Q: The target is nuclear transport factor 2 from Ustilaginomycotina: MEQVAQQFTDFYYSTFDADRSQLGSLYRPHSMLTFEGSQIQGAQGIVEKLVSLPFQKVQHKVDTRDAQPTGDGQSLVVLVTGMLLVDDGQNPLKFSQSFTLVPEGGSFYVFNDIFRLNYG

The starting binder is a nanobody, numbered sequentially along its chain: DVQLVESGGGLVQAGGSLRLSCAASGFTFSTNNMYWGRQAPGKGREWVSGISFTGGRTAYASSVKGRFTISRDNAKNTLYLQMNNLKPEDTALYYCVKPKGFTLLDGNPSDDLLYWGQGTQVTVSS

Modelled complex:
Amino acid sequence: MEQVAQQFTDFYYSTFDADRSQLGSLYRPHSMLTFEGSQIQGAQGIVEKLVSLPFQKVQHKVDTRDAQPTGDGQSLVVLVTGMLLVDDGQNPLKFSQSFTLVPEGGSFYVFNDIFRLNYG
Amino acid sequence: DVQLVESGGGLVQAGGSLRLSCAASGFTFSTNNMYWGRQAPGKGREWVSGISFTGGRTAYASSVKGRFTISRDNAKNTLYLQMNNLKPEDTALYYCVKPKGFTLLDGNPSDDLLYWGQGTQVTVSS
């Protein structure tokens, strides 16, 4: 399960940083994102929220990653802490993000996605 | 639309080599894991090899490990499979494969969660 979490977060953040409009295939109609307290349900709304974020360039750096089984033991909860840089600034923002990954036909999709900036 | 166009197949004697290519378009190639799959006559599709989006990680089916090498060129949006020491059992239609979402490098997801190319035929004679 650590390999699943590592491969997923590598995929997620590289895709986010390169072109976050491509993240829609990770979500399903029942998926939910909570972004800084704002709740959004469904793949289209989630991607629209992410695309609407007020920056043009972003780079995530993962500092820690933890994974545990959840539900009936086939799904994973993944907790990430790290930093992100926006718009070539030198102002890294600390963040925490939690994903719930549900297996589907040999792949995984994101059931829950919770993102928080960490103020210090 | 996702487009995956394979080339480089052909007829080769056992022990020979071939290099397959896949030209990819319609998606951001450099952020996607990519795979090669194959289908031998009378059998189902099988996963052959996977490569991470950076090229930093690779995985192989046990039947091809040590003989096949997957690689990619993100600047050219091209996936490669170098096949050495080919055997008659390697005879198959070889497919370039892209997952629709997230899939492990050595995963075997359902066909409906994958984009498959049209394939390129490899025939290995004894």

A: The structures here are computed, and every effect on binding is a prediction drawn from them rather than a measurement.

Q: What does G101D/L113I do in the binder's CDR3?

A: It is predicted to bind worse. Originally, G101 grazes the target's F11, S25 and L26, and L113 rests against target G105. The mutant cannot be placed reliably, so its contacts are unknown. A charged aspartate may fit poorly beside those largely hydrophobic residues, but either mutation could be responsible. The starting design remains the current lead.

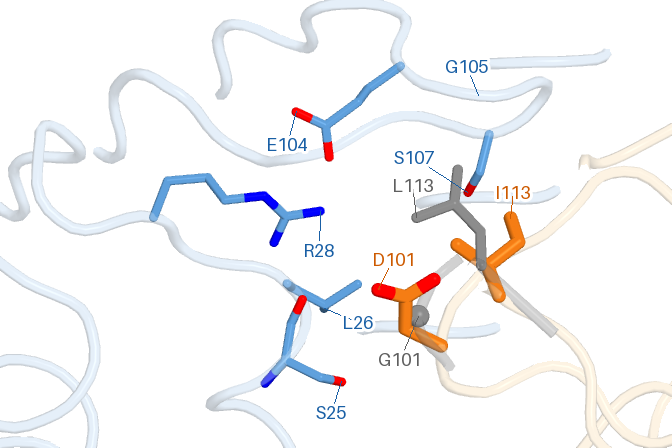
G101D/L113I near target S25, L26, E104 and G105, with old side chains gray, new ones orange and target residues blue. Only one of the repeated predictions is pictured each time, with dashes for its possible hydrogen bonds; only those that persist from model to model count as bonds in the text.

Q: And F102I, in the same loop?

A: This is expected to reduce affinity, so F102 stays. Its ring nestles among the target's Q7, F8, F11 and F108, while its backbone hydrogen-bonds to that of F108. With isoleucine, the binding arrangement becomes uncertain. A smaller, branched side chain probably cannot replace a flat ring in this aromatic cluster.

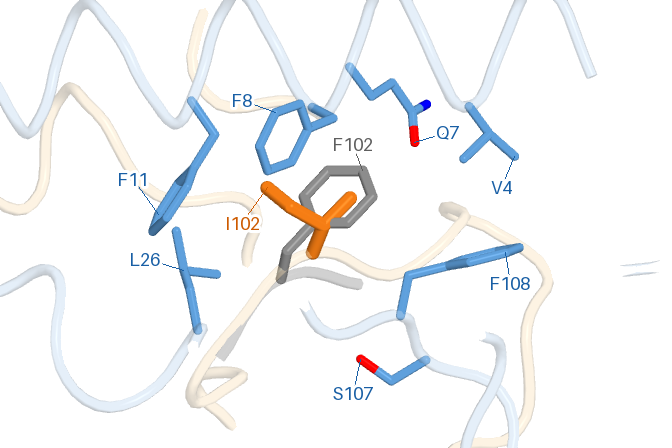
F102I with target Q7, F8, F11 and F108.

Q: How does S52N/R57T in CDR2 compare?

A: Predicted affinity is essentially unchanged, and neither mutation is kept. Binder position 52 makes no consistent contact as serine or asparagine. R57 hydrogen-bonds to target Q6 and threonine loses that bond, which suggests it contributes little.

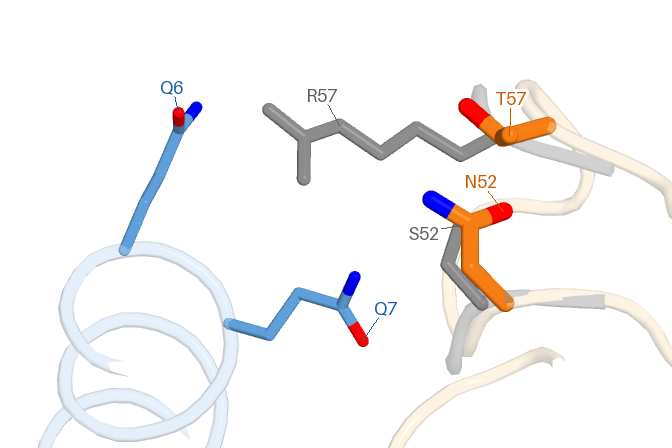
S52N/R57T with target Q6 and Q7.

Q: What about F53Y/L113R, spanning CDR2 and CDR3?

A: The pair gives a predicted loss and is dropped. In the current lead, F53 lies against the target's helical D10 and S14, and L113 against its G105. The mutations add a hydroxyl at one site and a positive charge at the other, but without a dependable model of the complex, the cause is unresolved.

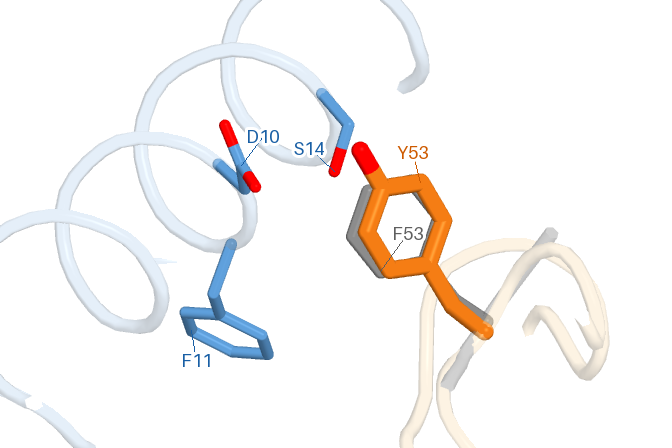
F53Y with target D10, F11 and S14.

Q: What happens with S110E/L113Y in CDR3?

A: This mutant is predicted to bind better and becomes the current lead. E110 keeps serine's backbone hydrogen bond to target G105 and adds packing there. Where leucine touched only G105, Y113 also lies against target E104 and hydrogen-bonds to it. The larger side chains plausibly cover this edge of the site more fully, though their contributions cannot be separated.

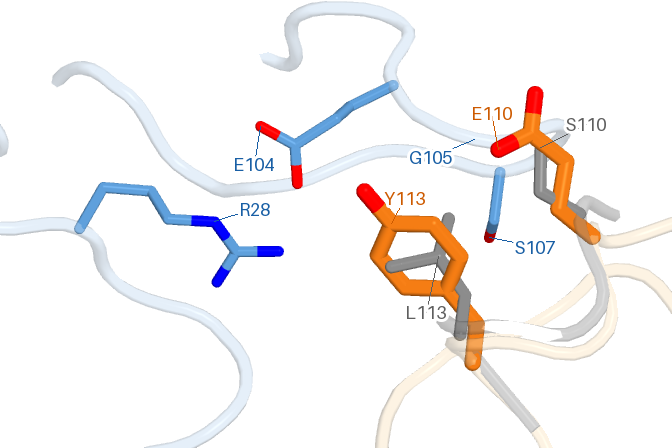
S110E/L113Y with target R28, E104, G105 and S107.

Q: What does P109H do in that loop?

A: It is expected to reduce affinity sharply, so proline stays. P109 only brushes the target's G105 and G106, and the histidine mutant has no trustworthy placement. Such light contact hardly explains the loss. Proline restricts the backbone, so it may hold CDR3 in a shape that fits.

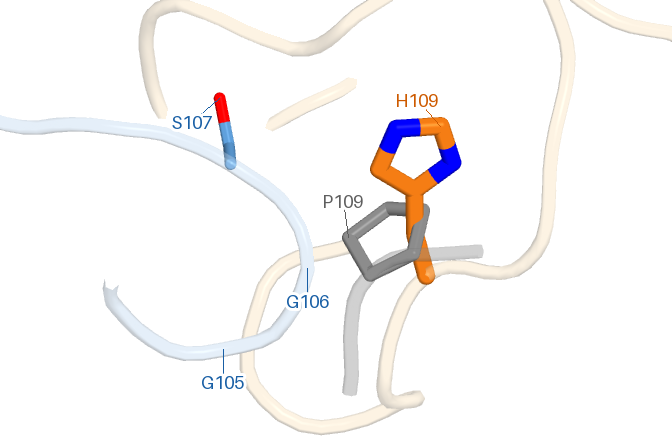
P109H with target G105, G106 and S107.

Q: And the CDR3 pair F102I/L105F?

A: The result is a large predicted loss, and neither is retained. In the current lead, F102 sits in the target's aromatic cluster with a backbone hydrogen bond to S107, and L105 bonds through its backbone to target Q7. The mutant's contacts cannot be established. F102I was already unfavorable alone, so this says little about L105F.

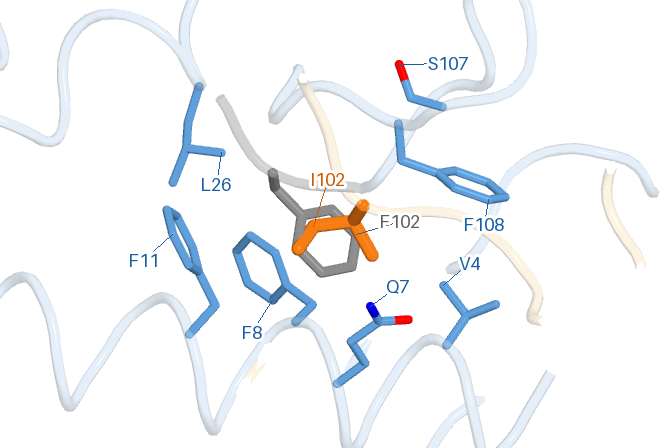
F102I with target F8, F11, S107 and F108.

Q: How does R57F/P109L fare?

A: It is predicted to bind much worse and is set aside. R57 in CDR2 now just skims target Q3, as P109 skims target G105 and G106, and no clear arrangement emerges for the mutant. Losing proline again is a plausible cause, although R57F may contribute.

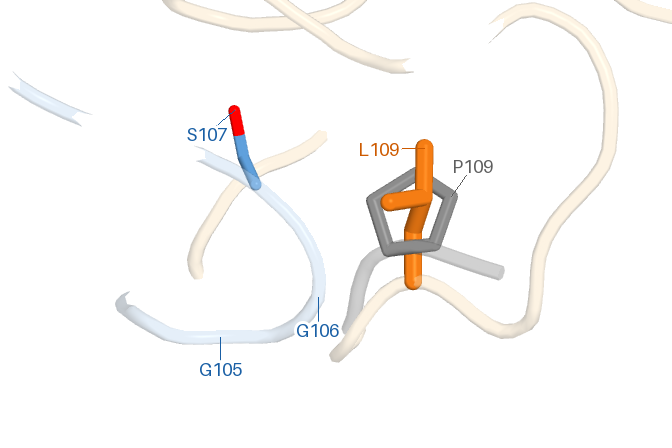
P109L with target G105, G106 and S107.

Q: What about L105I in CDR3?

A: No real change in affinity is predicted, and leucine stays. Both residues hydrogen-bond to target Q7 through the backbone, a contact that a swap between similar hydrophobic side chains can easily preserve.

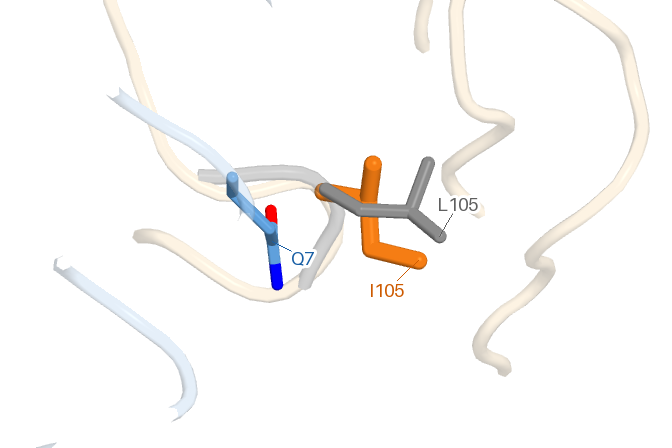
L105I with target Q7.

Q: And L105T?

A: This is expected to enhance affinity greatly, and it joins the current lead. The backbone bond to target Q7 persists, while contacts shift elsewhere. F102 trades its backbone bond to target S107 for one to the backbone of F108, T103 bonds to S107, and P109 settles against target G106. Y113 loses its hydrogen bond to target E104. Threonine may let the loop seat differently, but its own contact does not explain the gain.

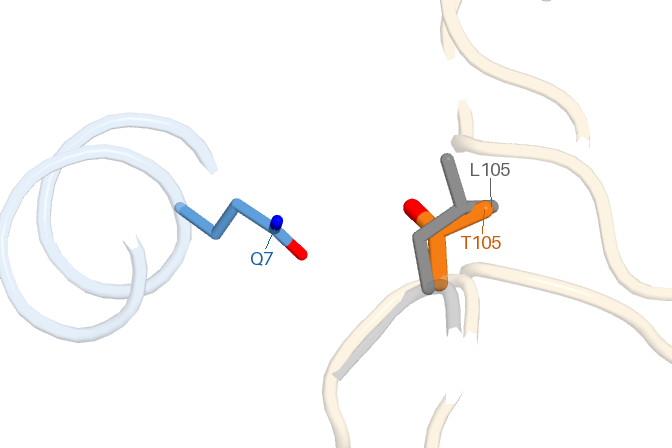
L105T with target Q7.

Q: What does T105S/P109Q do to CDR3?

A: It brings a large predicted loss, so the current lead stands. S105 keeps the backbone bond to target Q7. Where proline touched target G106, Q109 lies against both G106 and S107 and hydrogen-bonds to their backbones. However, T103 loses its bond to S107, and F102's backbone bond switches from F108 back to S107. New hydrogen bonds may not compensate for disturbing the loop. This fits a shaping role for proline, though T105S is not tested alone.

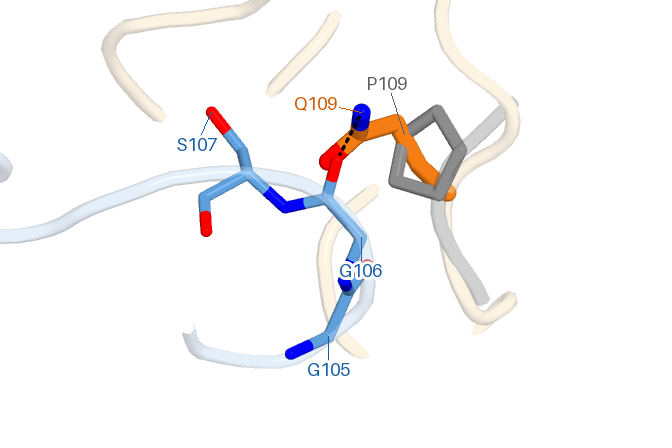
P109Q with target G105, G106 and S107.

Q: What about N32K/N33Y in CDR1?

A: Much weaker binding is predicted, and both asparagines stay. N32 makes only glancing contact with target F11, and N33 with target Q7. The mutant's position is uncertain. Larger side chains might crowd the target helix or the binder's own loops, but neither mutation can be singled out.

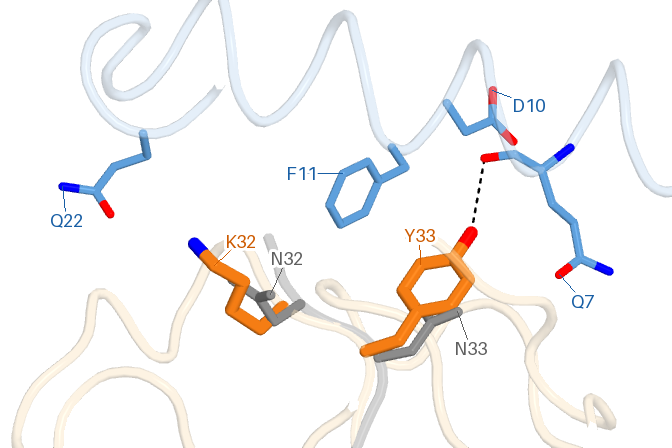
N32K/N33Y with target Q7, D10, F11 and Q22.

Q: How does T103V in CDR3 compare?

A: It gives a predicted gain and enters the current lead. Valine resembles threonine in shape, with a methyl replacing the hydroxyl, and it rests against target S107 instead of hydrogen-bonding to it. F102 gains a backbone bond to S107, and Y113 now contacts that serine too. Nonpolar packing seems to suit this spot, perhaps because it leaves S107 free for another partner.

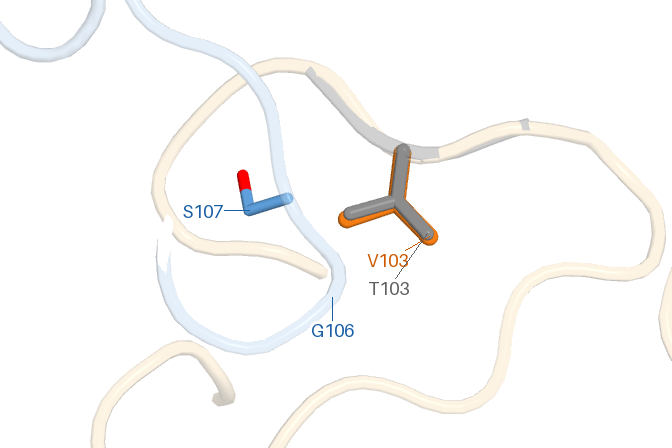
T103V with target G106 and S107.

Q: And T31S in CDR1?

A: This mutant is predicted to bind worse, so threonine stays. In the current lead, T31 lies against the target's S14 and T15 and hydrogen-bonds to T15. Serine retains only the packing on T15. Threonine's methyl probably both adds contact and helps orient the hydroxyl.

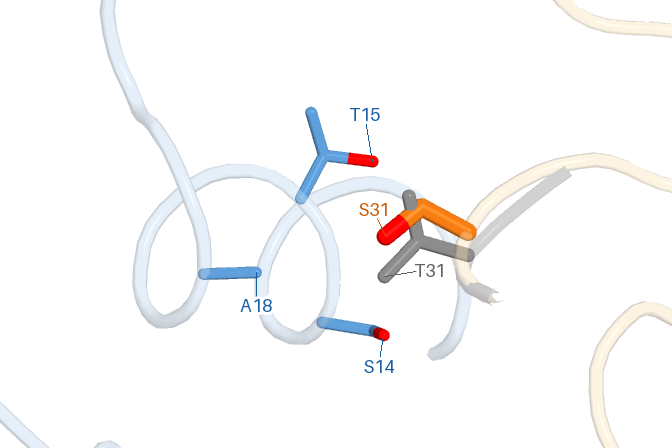
T31S with target S14, T15 and A18.

Q: What does F53R/T105Y do?

A: It is expected to enhance affinity and becomes the current lead. In CDR2, R53 gives up phenylalanine's contact with target S14 but still lies against D10, now forming a salt bridge with that acidic residue. In CDR3, Y105 keeps the backbone bond to target Q7 and adds packing against it. Binder T28 also gains a hydrogen bond to target Q22. Charge pairing and broader contact could both help, and neither mutation is isolated.

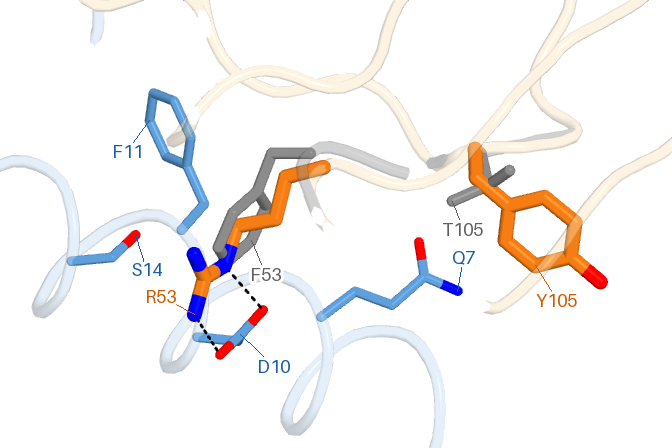
F53R/T105Y with target Q7, D10, F11 and S14.

Q: Which design is best overall?

A: The one carrying F53R/T103V/L105Y/S110E/L113Y, which has a confidently modeled interface and is predicted to bind far better than the start: DVQLVESGGGLVQAGGSLRLSCAASGFTFSTNNMYWGRQAPGKGREWVSGISRTGGRTAYASSVKGRFTISRDNAKNTLYLQMNNLKPEDTALYYCVKPKGFVLYDGNPEDDYLYWGQGTQVTVSS

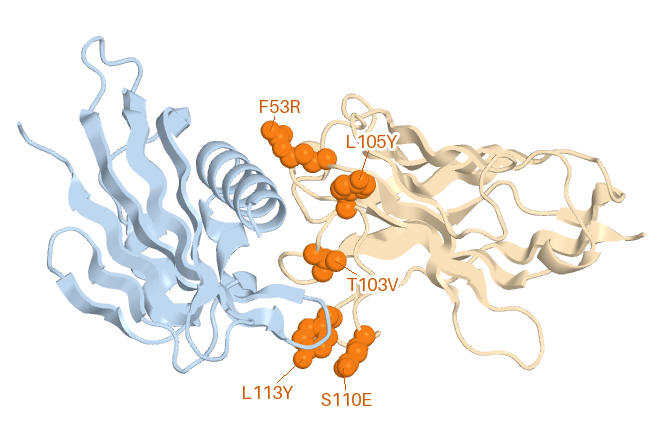
The whole final complex, with the target pale blue, the binder pale orange and side chains that differ from the start as orange spheres.

Q: What does this target want from a binder?

A: The predictions favor an interface centered on CDR3. Binder F102 supplies an aromatic ring for the target's Q7, F8, F11 and F108, plus backbone bonds to S107 and F108. Beside it, nonpolar V103 suits target S107, and proline is preferred at 109, against target G106. E110 and Y113, favored as a pair, cover the target's E104, G105 and S107. Binder position 105 holds target Q7 through its backbone, with threonine favored over leucine, and tyrosine favored when accompanied by a positive R53 facing target D10. In CDR1, T31 offers both methyl and hydroxyl to the target's S14 and T15.

Binder L104 against target V4 and Q7, K100's backbone bond to S25 and T28's bonds to Q22 complete the modeled interface, though none of these residues is varied. The predictions argue against trading F102 for isoleucine or shortening T31 to serine. They also discourage replacing P109 and, on evidence from paired mutations only, enlarging G101, N32 or N33. Light contact with the target does not mean a position is free to change.